Antibody mutations against a Pseudomonas HEAT repeat protein

The antibody Fv in this series covers a mostly helical surface on a HEAT repeat domain-containing protein from Pseudomonas. The patch mixes methionines, leucines and alanines with arginines and a pair of neighbouring acidic residues.

Target sequence: MESKSDAHVVAALISIGLNEKDSQWAEKACLLLLESERKSIVTAALEALVQLARDHGKLDRNRVMPVLNSVKRRFPSLTSTVAATLDEMAMAA

Starting design: VH: EVQLVQSGAEVKKPGESLKISCKGSGYTFSESFIGWVRQMPGKGLEWMGIIYLRKSRTRYSPSFQGQVTISADKSITTAYLQWSSLKASDTAMYYCARVESFYGPNYEWLWGQGTLVTVSS VL: DIVMTQTPLSSPVTLGQPASISCRSSQSVVNWFGRNTLSWLQQRPGQPPRLLIYEASNRASGVPDRFSGSGAGTDFTLKISRVEAEDVGVYYCMQNVDPLVTFGGGTKVEIK

Backbone model:
Amino acid sequence: MESKSDAHVVAALISIGLNEKDSQWAEKACLLLLESERKSIVTAALEALVQLARDHGKLDRNRVMPVLNSVKRRFPSLTSTVAATLDEMAMAA
Amino acid sequence: EVQLVQSGAEVKKPGESLKISCKGSGYTFSESFIGWVRQMPGKGLEWMGIIYLRKSRTRYSPSFQGQVTISADKSITTAYLQWSSLKASDTAMYYCARVESFYGPNYEWLWGQGTLVTVSS
Amino acid sequence: DIVMTQTPLSSPVTLGQPASISCRSSQSVVNWFGRNTLSWLQQRPGQPPRLLIYEASNRASGVPDRFSGSGAGTDFTLKISRVEAEDVGVYYCMQNVDPLVTFGGGTKVEIK
């Protein structure tokens, strides 16, 4: 229940940022959500990051990579998900 | 054992179409990258393009964009390289190469045995 | 495109002696995630390319420890500590900063 609500909130926040044409705001929001201690929020934020890369085309490596490395350390079970996120982002550019 | 097995040598005339294949075995094909490489006789290696099989997305090297089509059939674990109209200058050895991920723990590229394409009038 | 320049073009070597091959890129091959995306390939006569080194310095599975790679950013070196007859062939550097891959022009290693 709570994790479904978290995912919907994350998706809504990122979608609003993209609709307002401010991809930098959406990137910052997504990166902030990736620092969450709640795995469900982090998982949803990873999916949002992929979508942002597809729509925008480029993300700031210097901001994104430290956050993704932190996700891997905090949630080892998401290691393959982070790798897939990075692979999808590479093809978006 | 992980292998890429390419289709056999081809002899074609200018203007003909051709589709060559690269079949993978012993790994998760649908989550891999398959690239295509040209080596003209006596020359070095040239990157043609790549397909990300998980999402069926392709990227082409600029000099090959519009010249070839890269595709895949995940149900038979096979990637393809295709020409709609061959030229004599397409005479070359063609390799497929596979990597599991650009960003995962294994970065080892695996190479197919090559497919010789000869285009002559 | 990132241009990869190899030197020398040809490296004749006495059996048992070392060989050294240089690869220089026109721009950094450090990828989006901070890794040196530089590989070394071996192509023996009449054979497909074979991976020797990935991420500048890591030996691929089954590659003898006489092969070593070093370097970062734009300057990379492949060394063969003691060349053997089976090492004859052409060696290529390869960058994959993103899926738009490029290769060096190759270095032919041969026994003199």

All structures and binding outcomes here come from a model, and none has been measured. Numbering is sequential along each chain. Antibody residues carry the label VH or VL, and all others belong to the target. Each step makes a mutation in the current lead, the best design so far.

We begin with K to S at position 55 of VH, in CDR-H2, where the lysine rests against target E88. Placed in the starting design, the mutation shifts predicted binding favorably and gives a new lead. The serine hydrogen-bonds to E88, while VH R57 reaches M91 and the backbone of target R54. A short polar side chain probably fits this space more easily.

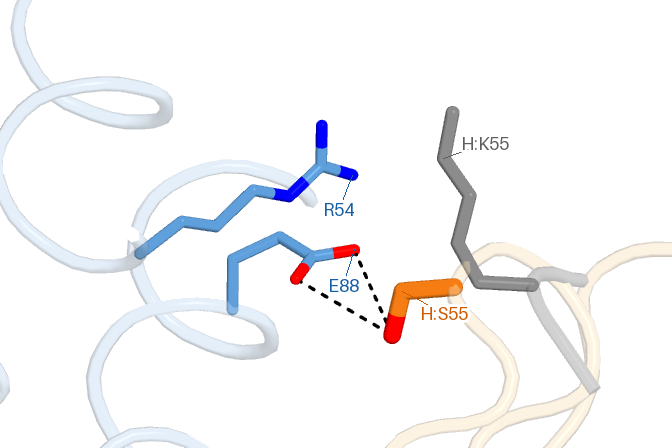
VH K to S at position 55, with the old side chain gray, the new one orange, and target R54 and E88 blue. Each close-up shows one of several predicted models, with close polar atoms joined by dashes; only those that persist from model to model count as bonds in the text.

Next comes G to D at position 34 of VL, in CDR-L1, where the glycine has no lasting target contact. In simulations, the variant is predicted to bind about as well as the current lead, which stays. The aspartate also finds no partner, which may explain the tie.

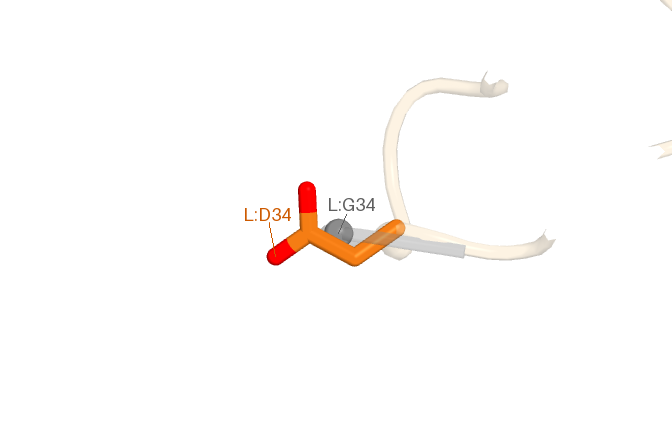
VL G to D at position 34, with no target residue close enough to draw.

S to R at position 55 of VH replaces the serine bonded to E88. The predicted outcome is a loss. The arginine forms a salt bridge with E88 but lies near target R54, and VH R57 loses its backbone hydrogen bond. Bulk and charge repulsion plausibly outweigh the bridge.

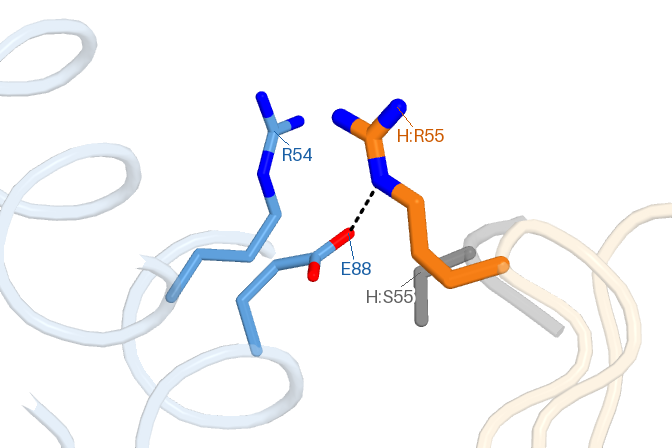
VH S to R at position 55, beside target R54 and E88.

F to T at position 33 of VL removes a ring that leans on target L86. Think of it as a predicted upgrade, carried into the lead. The threonine only grazes L86, but VL W32 gains contact with R61 and L86, and VH Y103 with A90, although VH R57 loses its backbone hydrogen bond. The smaller neighbour may let the tryptophan settle in.

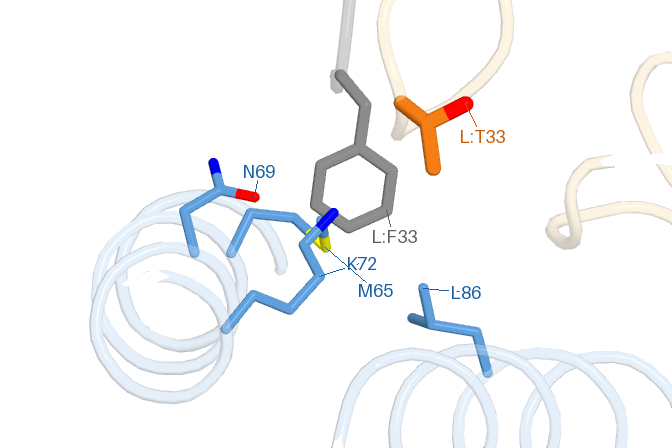
VL F to T at position 33, with target M65, N69, K72 and L86.

In CDR-H3, F to R at position 102 of VH alters a residue whose backbone hydrogen-bonds to target D87. The model rates it highly detrimental relative to the current lead. The antibody shifts, the arginine holds no stable contact, and VH Y103 loses its own backbone bond to D87. The phenylalanine may support the loop shape that these bonds require.

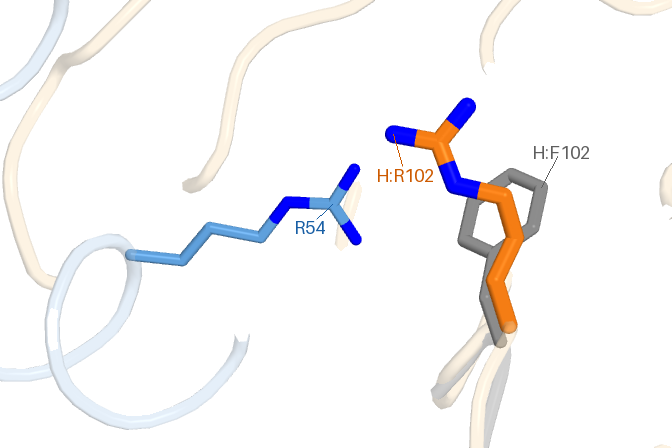
VH F to R at position 102 near target R54, with the old binder overlaid on the new pose.

Next door, S to K at position 101 of VH replaces another hydrogen-bond partner of D87. In the model, this seems unfavorable to binding. The lysine scarcely reaches D87, and VH Y103 no longer rests against that aspartate. Despite its complementary charge, lysine is probably too long here.

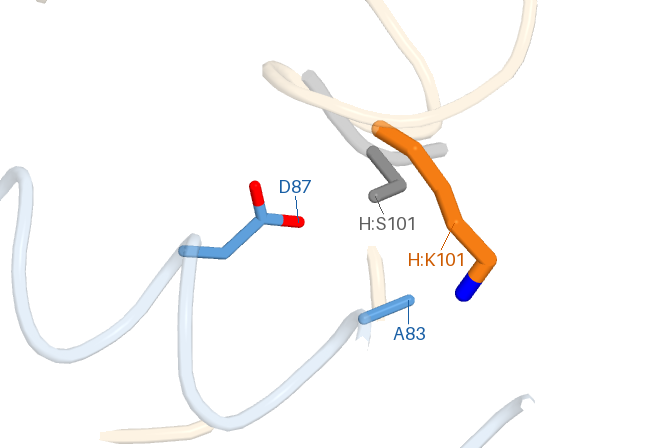
VH S to K at position 101, with target A83 and D87.

S to N at position 55 of VH exchanges the hydroxyl bonded to E88 for an amide. It leaves predicted binding about where it was, and the lead keeps serine. The asparagine just brushes target R54 and E88, while VL N31 gains a backbone hydrogen bond with R61 and VL W32 meets V64. Modest size may matter more than the particular bond.

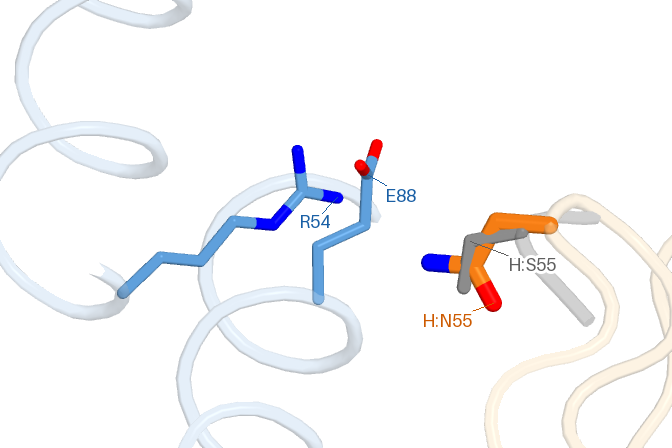
VH S to N at position 55, beside target R54 and E88.

The next step returns to G to D at position 34 of VL, where the glycine still lacks a steady partner. The variant is predicted to bind more favorably and becomes the current lead. The aspartate now forms a salt bridge with R61, and VH R54 gains contact with A84, VH Y103 with A83, and VL W32 with L59. Only VL T33 distinguishes this background from the earlier attempt, so removing the adjacent ring may be what permits the bridge.

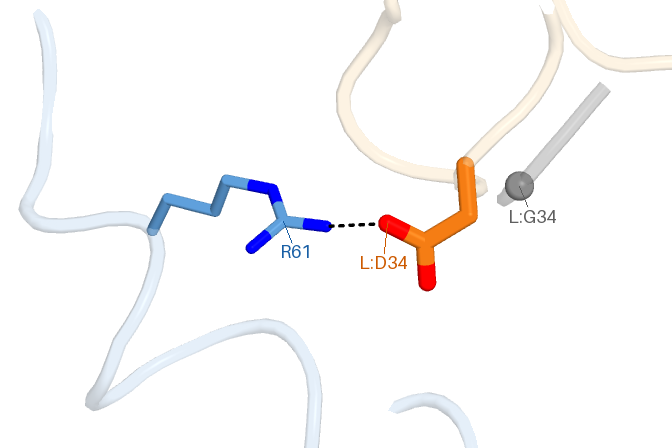
VL G to D at position 34, with target R61.

Y to R at position 103 of VH removes a tyrosine that lies against A83, L86 and D87 and makes a backbone hydrogen bond to D87. The computed outcome is a large loss. The pose moves, and the arginine keeps no steady hold on the target. A flexible charged chain is presumably a poor substitute for a flat ring on this helix.

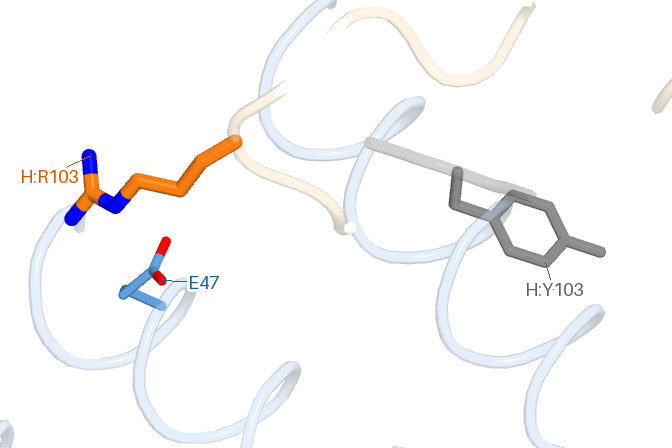
VH Y to R at position 103 near target E47, with the old binder overlaid on the new pose.

In CDR-H1, F to I at position 33 of VH changes a residue touching both D87 and M91. Count this as a downgrade to modelled binding. The isoleucine only skims D87 and misses M91, and VH R59 loses A93. Hydrophobicity alone seems insufficient without the ring's reach.

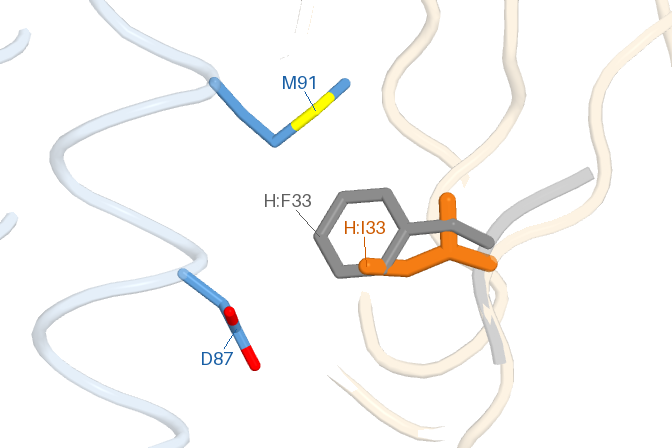
VH F to I at position 33, with target D87 and M91.

L to T at position 53 of VH changes a leucine with no regular target contact. It is predicted to be roughly neutral, and the lead stays. The threonine makes no steady contact either, suggesting that this side chain contributes little to the interface.

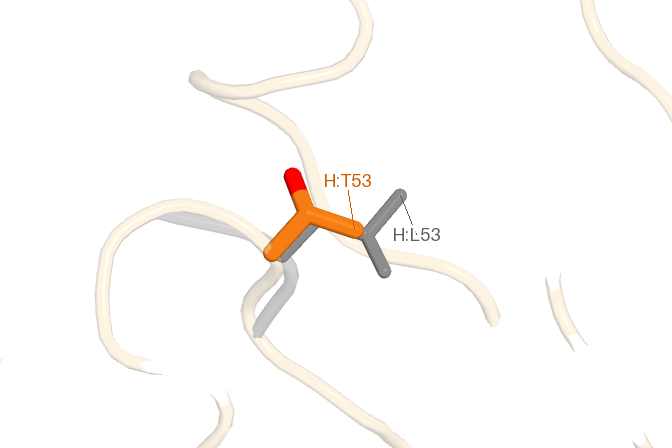
VH L to T at position 53, with no target residue close enough to draw.

W to Q at position 32 of VL replaces a tryptophan nestled among L59, R61, V64, M65, L86 and M89, with a backbone hydrogen bond to R61. The mutation appears unfavorable in the model. The glutamine retains only M65, and several VH contacts rearrange. It probably cannot cover this broad, largely nonpolar patch.

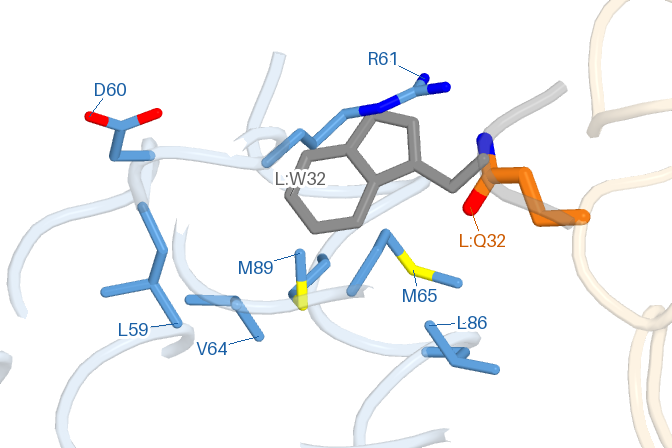
VL W to Q at position 32, among target L59, R61, V64, M65, L86 and M89.

W to E at position 32 of VL puts an acid in place of the same ring. This shifts predicted binding unfavorably. The glutamate touches M65 and forms a salt bridge with R61, but VL D34 loses its own bridge. The design apparently trades one ion pair for another while giving up the ring's packing.

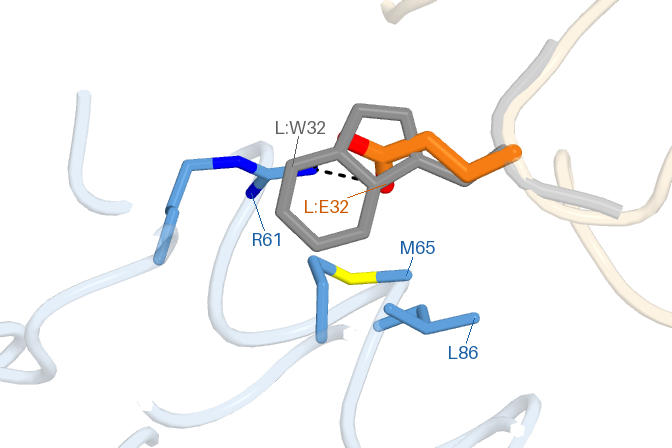
VL W to E at position 32 with target R61, M65 and L86, the old binder overlaid on the new pose.

R to P at position 54 of VH replaces an arginine that contacts A84 and forms a salt bridge with E88. In simulations, the variant is predicted to bind less favorably than the current lead. The proline makes only glancing contact with target R54 and E88. The missing bridge is a likely cause, and proline may also constrain the loop.

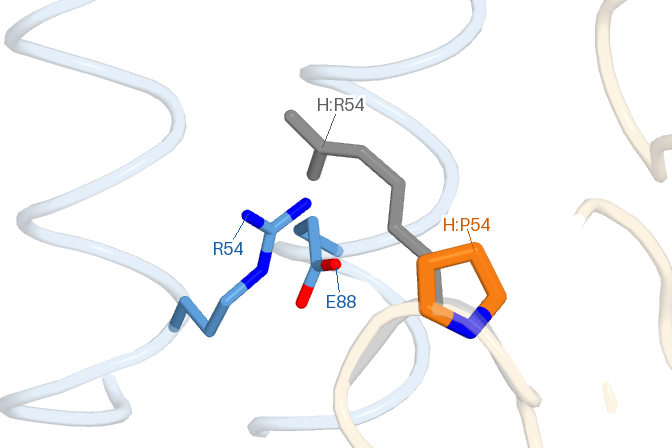
VH R to P at position 54 with target R54 and E88, the old binder overlaid on the new pose.

N to W at position 31 of VL enlarges a residue in faint contact with R61. The result for predicted engagement is a loss. The new ring lies against R61, but VL W32 loses both L59 and its backbone bond to R61. The added bulk seems to unsettle a more valuable neighbour.

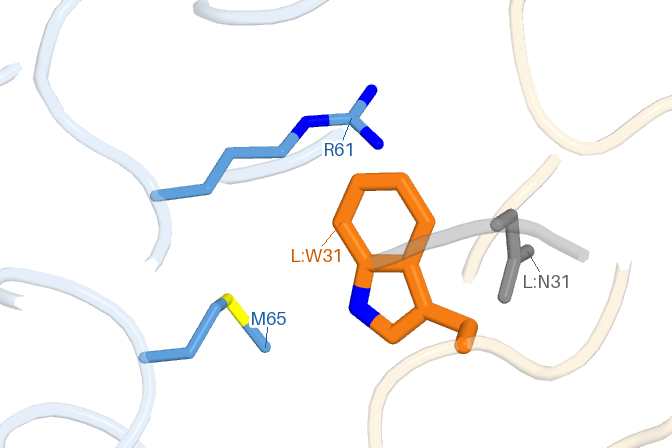
VL N to W at position 31, with target R61 and M65.

R to G at position 57 of VH removes an arginine that sits against target R54 despite their like charges. Read this as a predicted downgrade. The glycine hardly meets M91, while VH R54 loses A84 and VL W32 loses L59. The arginine's packing may outweigh the repulsion, or glycine may loosen the loop.

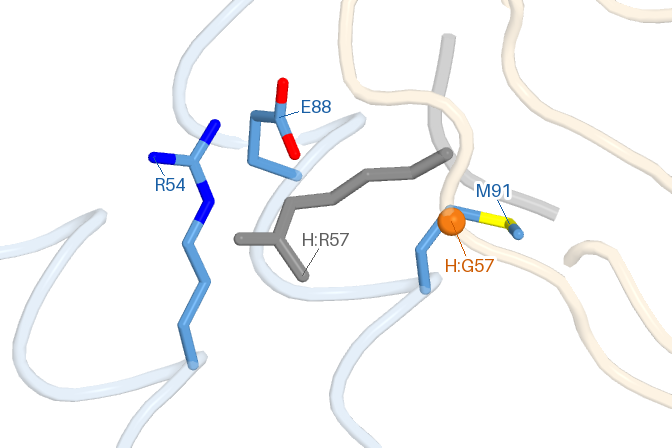
VH R to G at position 57, with target R54, E88 and M91.

S to Y at position 55 of VH swaps the serine bonded to E88 for an aromatic residue. It is expected to be detrimental to binding. The tyrosine touches E88 without the hydrogen bond, and the VH contacts with A84 and A93 disappear. As with lysine and arginine, size is the likely problem.

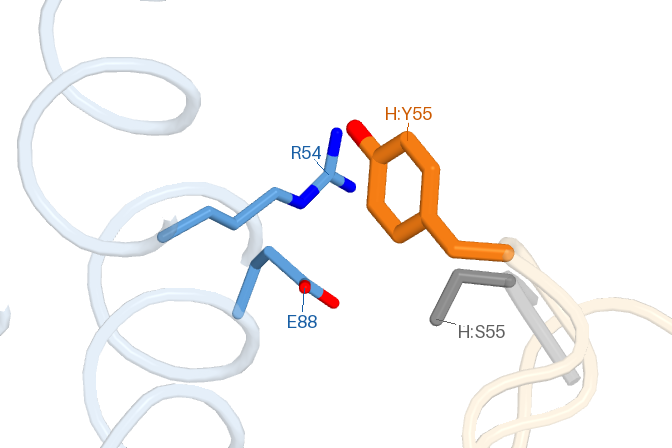
VH S to Y at position 55, beside target R54 and E88.

F to N at position 33 of VH puts a small amide where the ring meets D87 and M91. In the model, this looks strongly unfavorable. The asparagine only grazes D87, and the pose shifts. New salt bridges join VH R54 to D87 and VH R57 to E88, but VH I50 loses M91, and VH Y52 and VH S55 lose their holds on E88. The ring probably helps seat the surrounding interface.

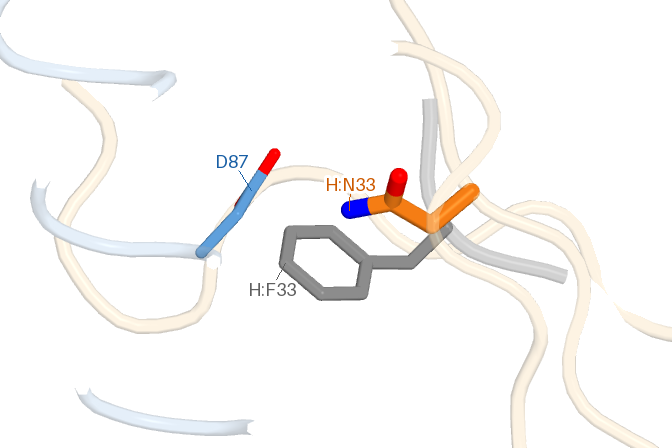
VH F to N at position 33 with target D87, the old binder overlaid on the new pose.

The best design in the series combines K to S at position 55 of VH with F to T at position 33 and G to D at position 34 of VL. Its predicted binding is far better than that of the starting design, with moderate confidence in the modelled interface.

Final design: VH: EVQLVQSGAEVKKPGESLKISCKGSGYTFSESFIGWVRQMPGKGLEWMGIIYLRSSRTRYSPSFQGQVTISADKSITTAYLQWSSLKASDTAMYYCARVESFYGPNYEWLWGQGTLVTVSS VL: DIVMTQTPLSSPVTLGQPASISCRSSQSVVNWTDRNTLSWLQQRPGQPPRLLIYEASNRASGVPDRFSGSGAGTDFTLKISRVEAEDVGVYYCMQNVDPLVTFGGGTKVEIK

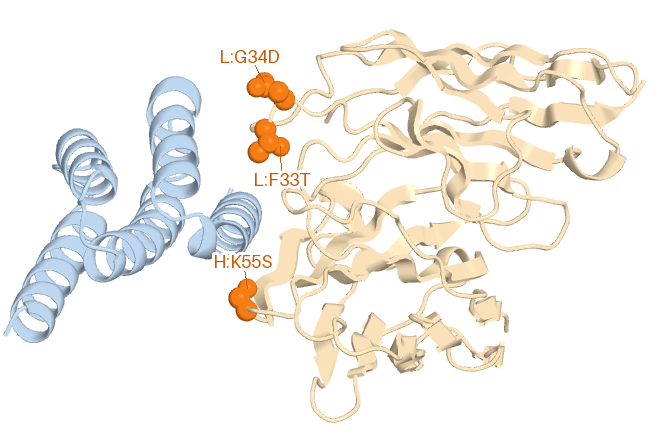
The whole final complex, with the target pale blue, the binder pale orange, and side chains that differ from the start as orange spheres.

The predictions favor aromatic residues at the heart of this interface: VL W32 on the patch around M65 and L86, VH Y103 along A83, L86 and D87, and VH F33 across D87 and M91. Target D87 is best served by the small hydroxyl of VH S101 and the backbones of VH F102 and VH Y103. VH I50, VH Y52, VH R59 and VL P99 surround M91, though no step tests them.

Around that core, the predictions favor VH R54 paired with E88, a small polar residue at VH position 55, arginine over glycine at VH position 57, and VL D34 paired with R61 beside the compact VL T33. They argue against shrinking the core rings, adding bulk at VH position 55 or VL position 31, and placing long positive side chains at VH positions 101 to 103, even with the acidic D87 so close.